# An antibody Fv against 7,8-dihydroneopterin aldolase

The target is 7,8-dihydroneopterin aldolase from Bacteroidota: MENRITINDIRSYAFHGCMAEEEKTGAFFRTDVEMETDFRQAAENDDISGTVNYAAVYGIVQAEMKIRSRLIENVAYRIFVSIKKTFPQIKHLRIRVAKLNPPMDGNVGSAAVEIND

The starting Fv, with each chain numbered sequentially: VH: DVQLQESGPSLVKPSQTLSLTCSVTGDSKNIYLWSWIRKFPGNRLEYMGYVEVFGNTDYNPSLKSRISITRDTSKNQYYLDLNSVTTEDTATYYCANRNGDYWGQGTLVTVSA VL: DIVLTQSPATLSVTPGNSVSLSCRASQSIGSYLHWYQQKSHESPRLLIKFASELESGIPSRFSGSGSGTDFTLSINSVETEDFGMYFCQQLYEQLPTFGGGTKLEIK

Folding the sequences together gives this model.
Amino acid sequence: MENRITINDIRSYAFHGCMAEEEKTGAFFRTDVEMETDFRQAAENDDISGTVNYAAVYGIVQAEMKIRSRLIENVAYRIFVSIKKTFPQIKHLRIRVAKLNPPMDGNVGSAAVEIND
Amino acid sequence: DVQLQESGPSLVKPSQTLSLTCSVTGDSKNIYLWSWIRKFPGNRLEYMGYVEVFGNTDYNPSLKSRISITRDTSKNQYYLDLNSVTTEDTATYYCANRNGDYWGQGTLVTVSA
Amino acid sequence: DIVLTQSPATLSVTPGNSVSLSCRASQSIGSYLHWYQQKSHESPRLLIKFASELESGIPSRFSGSGSGTDFTLSINSVETEDFGMYFCQQLYEQLPTFGGGTKLEIK
Repeated sequence: MENRITINDIRSYAFHGCMAEEEKTGAFFRTDVEMETDFRQAAENDDISGTVNYAAVYGIVQAEMKIRSRLIENVAYRIFVSIKKTFPQIKHLRIRVAKLNPPMDGNVGSAAVEIND
Repeated sequence: DVQLQESGPSLVKPSQTLSLTCSVTGDSKNIYLWSWIRKFPGNRLEYMGYVEVFGNTDYNPSLKSRISITRDTSKNQYYLDLNSVTTEDTATYYCANRNGDYWGQGTLVTVSA
Repeated sequence: DIVLTQSPATLSVTPGNSVSLSCRASQSIGSYLHWYQQKSHESPRLLIKFASELESGIPSRFSGSGSGTDFTLSINSVETEDFGMYFCQQLYEQLPTFGGGTKLEIK
């Protein structure tokens, strides 16, 4: 049985990118977080200290999104490292950062990077 | 084609909370960050902070413990709350978009006992 | 923390002459610098975007140059309507900050 906590569709307006227009006007970003952790004891005992505080995870995501990066991979990496450091009880962490409606040819809804361990 | 208007008290006593409203009219659908800026009597400008379209904020570190910027999207209004004011908070307060091409007219707020 | 230093603090000029105003950043900010004019009893007015892009409706006697740490606002043939305060603003960081300003006054 996999025990997972997910935080989906975290929205941010930020200035990541290496194209001049993205650096000037900003863009819409979506971050998704998936954490495998053993919260069985917390679930059995209704004990919030036995699980990952998802409000703190949200705070980490938003803090890192405020720091400009040339590459979406860089901001995704900073988020991944910060969450793992803050919550070492996470067995597996998946971070997906997507730039919505990127400036590309064609009809592209998003372009994303994903980091798993 | 976007108009910003500040409203609120012109006189606030020390230790109270300064509360201002920015009302936005016109076609503002492509403006995603809304800012508060103030000008002190010595003609120094200070960027106080912003709220963005998703409700996330960032604040000037010098104000971080005292400032709150919020949005009511149904009213197209943006709010500034500055707690525990002193006479050093006497300034003209502006709302503006982050790119700086739209500004309100400004409202002078005096903090005096 | 990015500090913008504007010089001179006050600049006196006879109408018709040209002037240059300086803004220096404590670290490289690329071209992420705006220039504003503020006259007495008015809101700030955006003049120059991103170091060198003239805002729509601003007279062509205004121009901006520079990148990295050193930036200049130039006004060719100053007119009486140009007197007032001038501010630079960095937008490199997500939270913008302003320089201390230069007062342009009649000589």

All structures here are computed, and every change in binding is a prediction rather than a measurement.

## The aromatic side chains at VL 32 and VH 32

The first variant, VL Y32F, is predicted to bind more tightly than the starting design. The tyrosine lies against the target's E23 and R68 and hydrogen bonds to E23. Phenylalanine gives up that bond but keeps the packing, while VH V53 comes into contact with the target's Y13. The ring seems to be the useful part, perhaps because a hydrogen bond to an exposed glutamate gains little over water. This variant becomes the template, the best design so far, on which the next mutations are made.

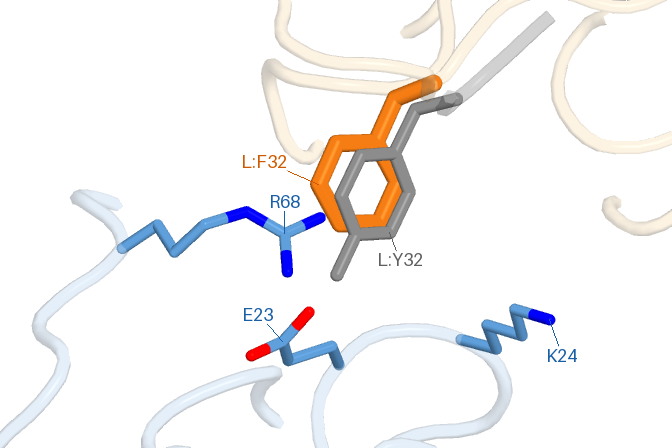
VL Y32F beside the target's E23, K24 and R68, with the old side chain in gray, the new one in orange and target residues in blue. Only one of the repeated predictions is pictured each time, with dashes for its possible hydrogen bonds; the text follows the consensus of the predictions, so the two can differ.

Combining VH Y32R, VL F50L and VL Y92M is strongly disfavored by the calculation. In the template, VH Y32 rests on the target's Y13 and F28, VL F50 on its K24, and VL Y92 on its R68. The variant has no reliably placed complex. Removing these rings together may cost too much packing, but no single mutation can be blamed.

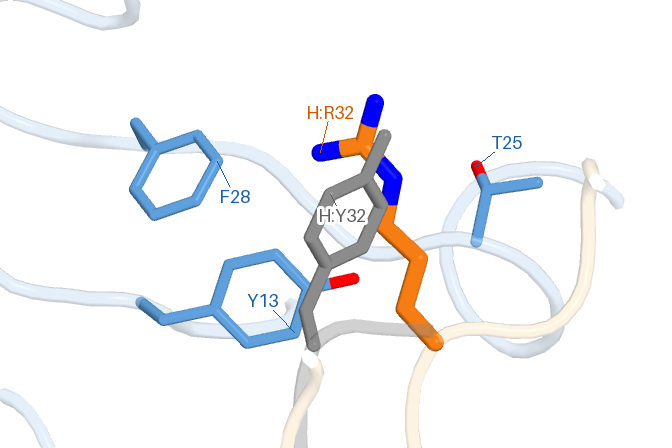
VH Y32R near the target's Y13, T25 and F28.

For VH Y32V, VH R98V and VL Q94N together, the predicted effect is sharply negative. All three shorten side chains that reach the target: VH Y32 to Y13 and F28, VH R98 to F15, and VL Q94 to F15 and the Y13 backbone. Lost reach is a plausible cause, though the modelled binding mode is too uncertain to confirm it.

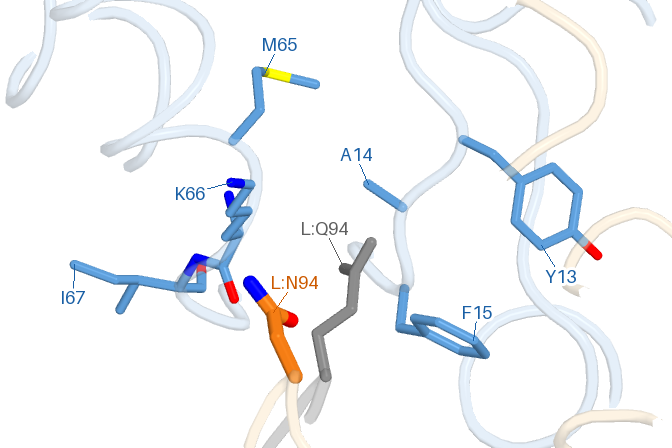
VL Q94N, with the variant laid onto the template's pose, near the target's Y13, F15 and K66.

## The VH loops along the target's strands and helix

VH D58S is predicted to be harmful. The aspartate lies against the target's K66, which serine only grazes. VH L33 gains contact with the target's F15, while VH V53 loses its Y13. An acidic side chain probably suits the neighboring lysine better than a small neutral one does.

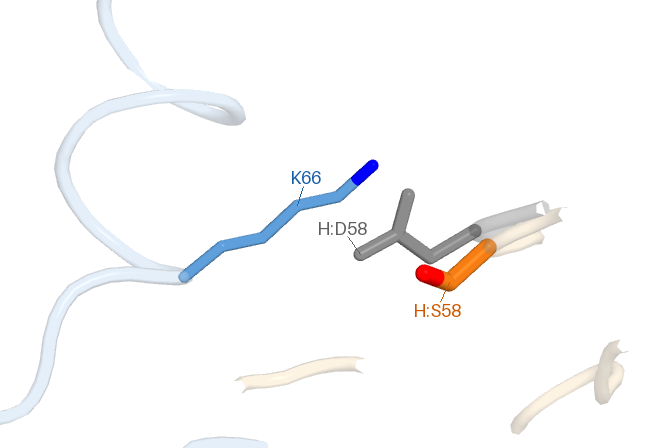
VH D58S next to the target's K66.

The pair VH Y32D and VH V53I is inferior by the score. Aspartate hardly reaches the target's Y13 and leaves its F28, while the isoleucine touches F28 where valine touched Y13. VH E52 also loses its hydrogen bond to the target's Y13 backbone. A short, charged group looks like a poor partner for these aromatic rings, although the two mutations cannot be separated.

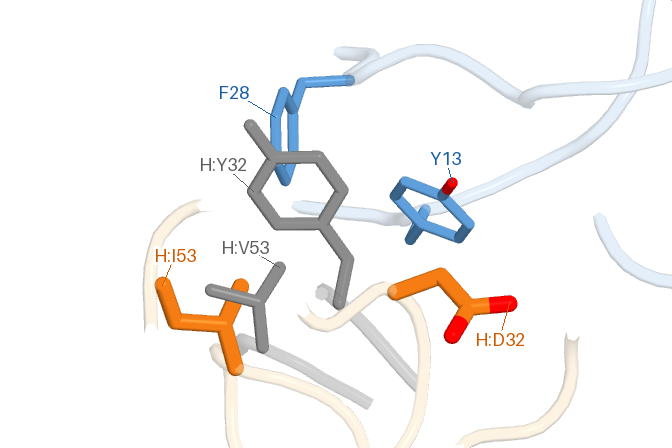
VH Y32D and VH V53I by the target's Y13 and F28.

With VH Y32I, VH N56Q and VH R98Y, the Fv is predicted to bind much more weakly. The isoleucine still covers the target's Y13 and F28, and the tyrosine still meets its F15. VH N56, however, hydrogen bonds to the target's Y58, Q62 and R11 backbone, and the longer glutamine keeps only the Y58 bond while resting on Q62. VH E52 and V53 also let go of the target's Y13, suggesting a poorer fit across the whole loop.

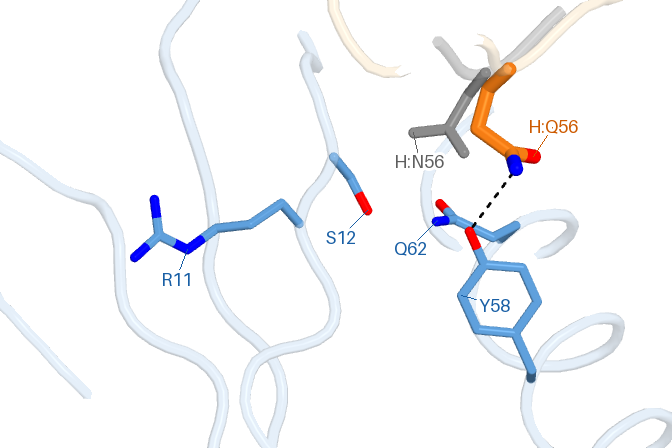
VH N56Q among the target's R11, S12, Y58 and Q62.

VH L33V is predicted to be harmless, with no clear gain either. Valine packs against the target's Y13 as leucine does, and VH F54 picks up contact with the same ring. The position apparently tolerates a smaller hydrophobic side chain. The template keeps its leucine.

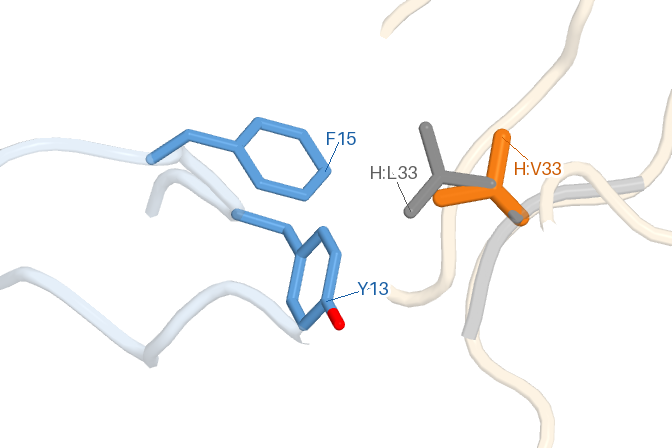
VH L33V facing the target's Y13 and F15.

The calculation favors VH Y32H together with VH L33I. Histidine preserves the tyrosine's contacts with the target's Y13 and F28 using a smaller ring. Isoleucine stays on Y13 and also reaches the target's F15. Fuller coverage of this aromatic patch may explain the gain, but neither mutation is tested alone. Both enter the template.

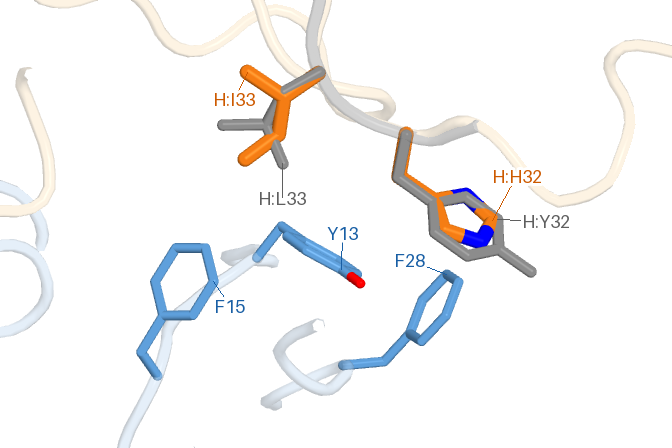
VH Y32H and VH L33I against the target's Y13, F15 and F28.

## Where CDR-L3 meets CDR-H2

VH Y50M with VL L91R has a negative predicted effect. The tyrosine's faint contact with the target's K66 disappears. VL 91 hydrogen bonds to the target's R68 through its backbone, so that bond survives, but VL Q94 loses its hold on the target's Y13 and F15. The pair may disturb the support for CDR-L3, and extra positive charge in the vicinity of R68 could also count against it.

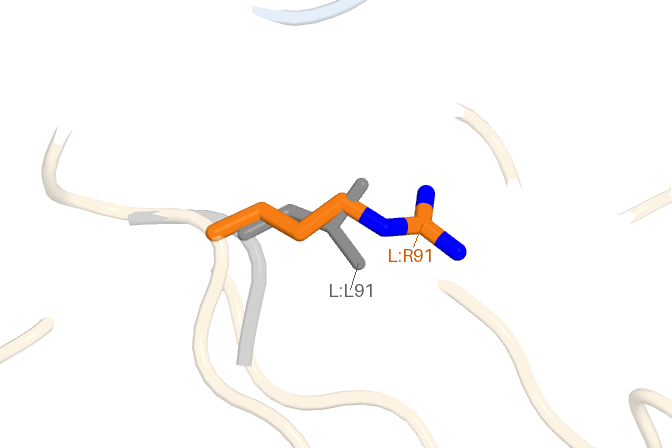
VL L91R, with no target residue close enough to be drawn.

The triple VH Y50N, VH N56Y and VL Q94L is far inferior by the score. It shrinks the residue bordering the target's K66, puts a bulky ring where asparagine bonds to the target's R11, Y58 and Q62, and removes the amide that bonds to its Y13 backbone. No trustworthy pose emerges, so the new contacts and the cause remain unknown.

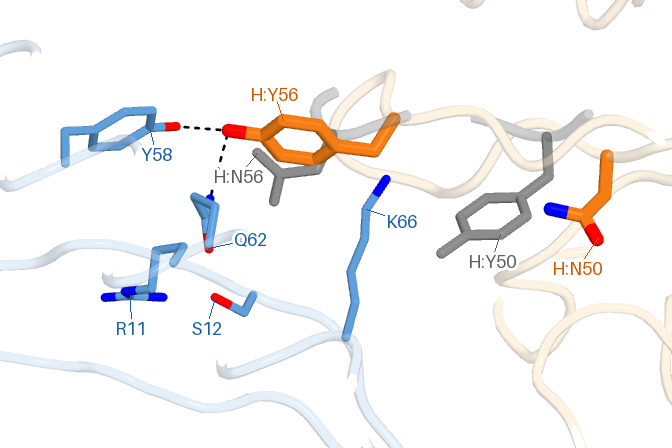
VH N56Y and VH Y50N near the target's R11, Y58, Q62 and K66.

VL Q94M alone leaves predicted binding about the same. Methionine cannot make the glutamine's hydrogen bond to the target's Y13 backbone, but it keeps contact with F15 and extends to the target's K66. The extra packing seems to offset the lost bond, and the template is unchanged.

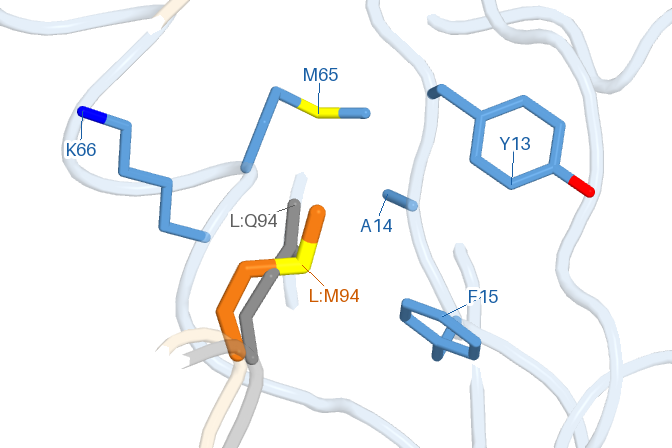
VL Q94M among the target's Y13, F15 and K66.

VH E52D is also neutral in the calculation. Glutamate packs against the target's Y13 and bonds to its backbone, whereas the shorter aspartate just brushes it. The neighbors adjust: VH F54 gains the target's Y13 and VH D58 forms a salt bridge with its K66, while VH V53 loses Y13 and VH N56 loses its bond to the target's Q62. These shifts apparently cancel, and the template keeps glutamate.

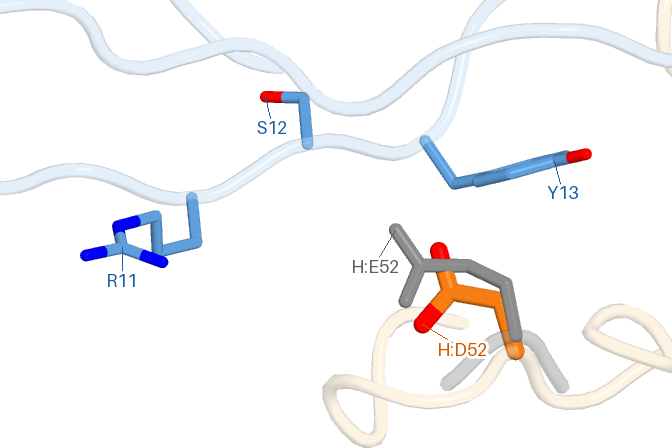
VH E52D alongside the target's R11, S12 and Y13.

VH G55D is predicted to bind more weakly. Neither residue makes lasting contact with the target, so the contacts do not explain this. Glycine allows backbone angles that other residues find costly, and the CDR-H2 turn may depend on that freedom.

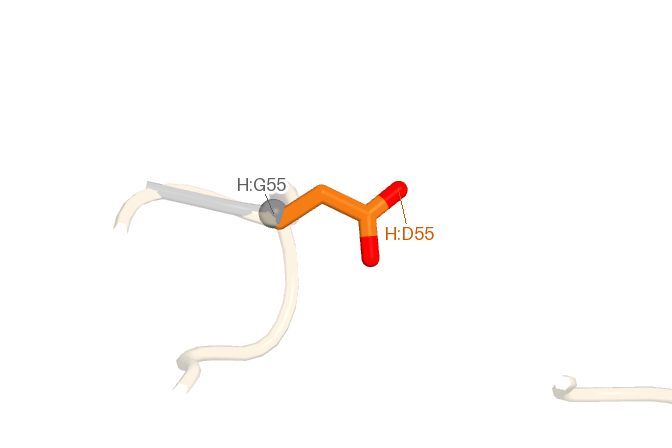
VH G55D, with no target residue near enough to appear.

## The target's Y13, F15 and F28

Making VH H32F, VH F54G and VH D58N together is predicted to be very harmful. In the template, VH F54 spans the target's R11, S12 and F28, VH H32 sits on its Y13 and F28, and VH D58 meets its K66. The variant cannot be positioned with confidence. Deleting the ring at VH 54 is a likely contributor, but the enlarged ring at VH 32 and the lost charge at VH 58 may share the blame.

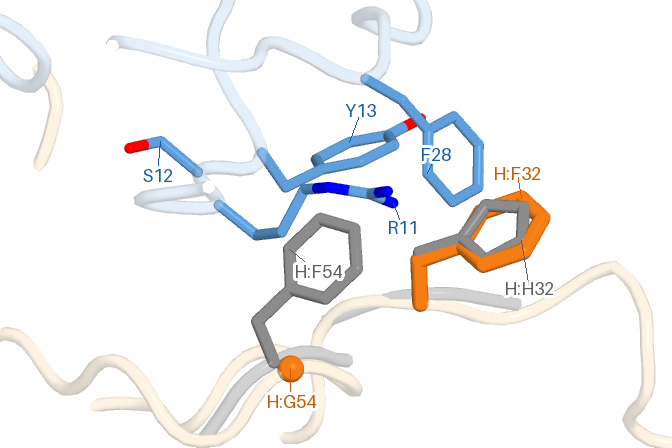
VH H32F and VH F54G, with the variant laid onto the template's pose, by the target's R11, S12, Y13 and F28.

VH H32W plus VH R98F is disfavored by the calculation. Tryptophan keeps the contacts with the target's Y13 and F28. Phenylalanine keeps its F15 and removes a positive charge close to its R68. Yet VL Q94 loses both Y13 and F15 on the target, so the bulkier rings may be crowding this part of the interface.

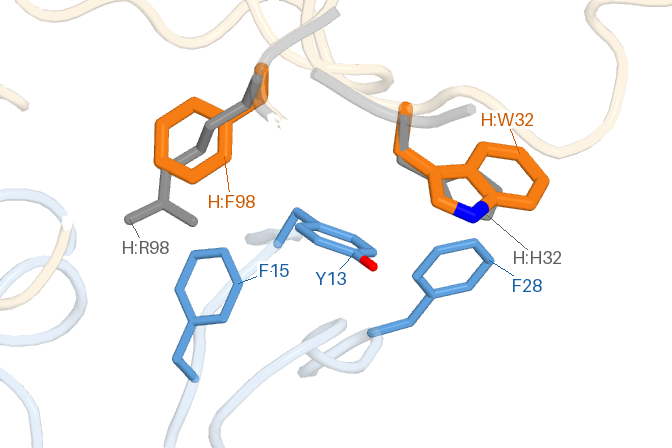
VH H32W and VH R98F around the target's Y13, F15 and F28.

## CDR-H2 and the helix bearing the target's Q62 and K66

The combination of VH E52D, VH N56V and VL Q94M is predicted to bind more tightly. Valine replaces the asparagine's hydrogen bonds with packing against the target's Q62. Methionine lies on the target's F15 and K66, and aspartate largely withdraws from its Y13. VH F54 gains that ring, while VH V53, D58 and R98 lose their packing contacts.

Trading polar contacts for nonpolar ones may lower the cost of shedding water. Since VH E52D and VL Q94M are each neutral alone, the gain could come from the valine or from the mutations working together. All three join the template.

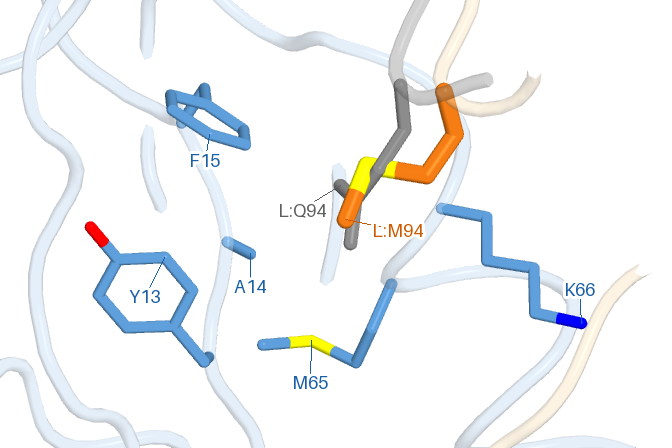
VL Q94M, one of this variant's three mutations, near the target's Y13, F15 and K66.

For VH F54M with VL F32Y, the predicted effect is strongly negative. Methionine retains the target's R11, S12 and F28 but loses its Y13. The restored tyrosine hydrogen bonds to the target's E23 and R68, and VH H32 gains a bond to its Y13, yet these additions do not compensate. Tyrosine at VL 32 already ranked below phenylalanine in the first variant, and losing the flat ring at VH 54 probably adds to the cost.

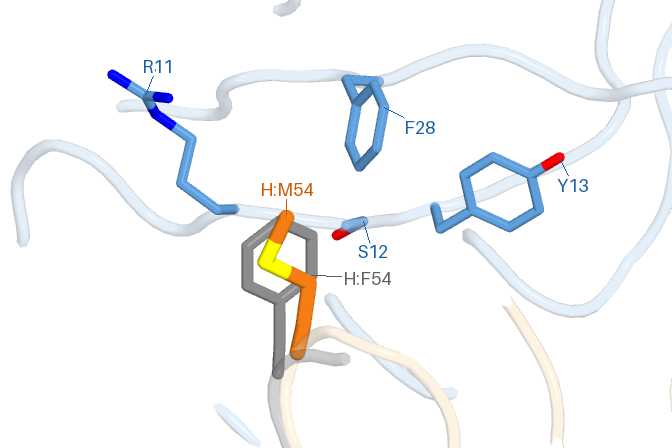
VH F54M over the target's R11, S12, Y13 and F28.

VH V56S with VH R98M scores far below the template. Serine makes no stable contact where valine packs against the target's Q62. Methionine reaches the target's F15 and removes the charge near its R68, and some new contacts appear elsewhere. However, VH T57 loses its backbone bond to the target's K66, VL F32 leaves its E23, and VL F50 leaves its K24. Losses this widespread suggest that the Fv has shifted, though either mutation could be responsible.

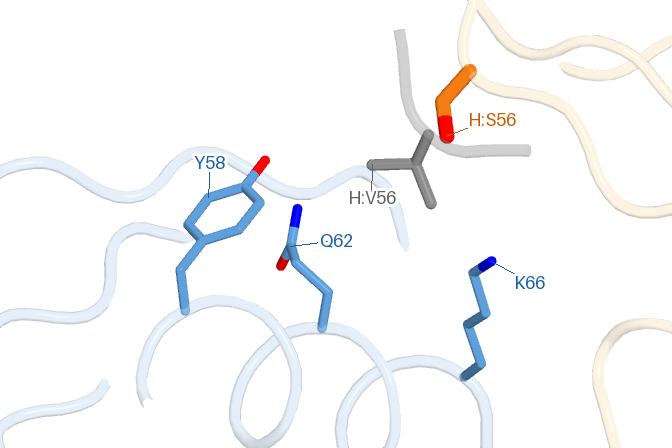
VH V56S near the target's Y58, Q62 and K66.

## What this target wants

The best design carries VH Y32H, L33I, E52D and N56V, together with VL Y32F and Q94M. It has a confidently modelled interface and is predicted to bind far more tightly than the starting Fv.

Its sequence is: VH: DVQLQESGPSLVKPSQTLSLTCSVTGDSKNIHIWSWIRKFPGNRLEYMGYVDVFGVTDYNPSLKSRISITRDTSKNQYYLDLNSVTTEDTATYYCANRNGDYWGQGTLVTVSA VL: DIVLTQSPATLSVTPGNSVSLSCRASQSIGSFLHWYQQKSHESPRLLIKFASELESGIPSRFSGSGSGTDFTLSINSVETEDFGMYFCQQLYEMLPTFGGGTKLEIK

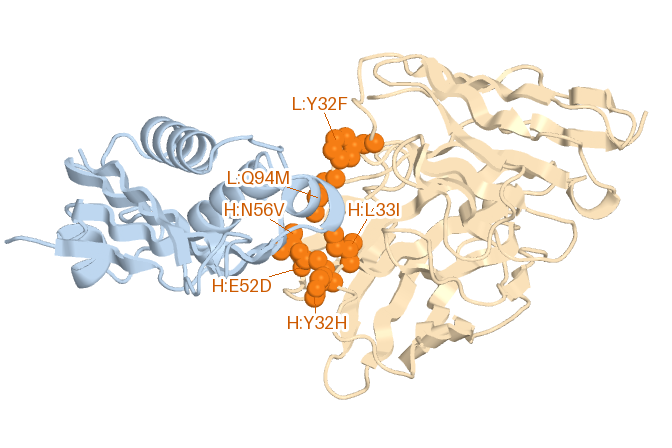
The final complex, with the target in pale blue, the binder in pale orange and the side chains that differ from the start as orange spheres.

The predictions favor close packing over the target's Y13, F15 and F28. That means a compact ring such as histidine at VH 32, a branched hydrophobic residue at VH 33 and phenylalanine at VH 54. Valine at VH 56 against the target's Q62 and methionine at VL 94 against its F15 and K66 are favored as a set with aspartate at VH 52.

Around the target's E23 and R68, phenylalanine is preferred to tyrosine at VL 32. The best design also keeps VL F50 and the VL E53 salt bridge at the target's K24, along with backbone hydrogen bonds from VH T57 to its K66 and from VL L91 and Y92 to its R68.

The calculations argue for keeping VH G55 and D58, and against stripping several rings at once or placing a charged residue at VH 32. Every variant replacing VH R98 also scores worse despite its closeness to the target's R68, although each carries other mutations too. Side-chain hydrogen bonds are not worth pursuing at the expense of fit, since each predicted improvement here keeps or extends the packing at a mutated position without adding one.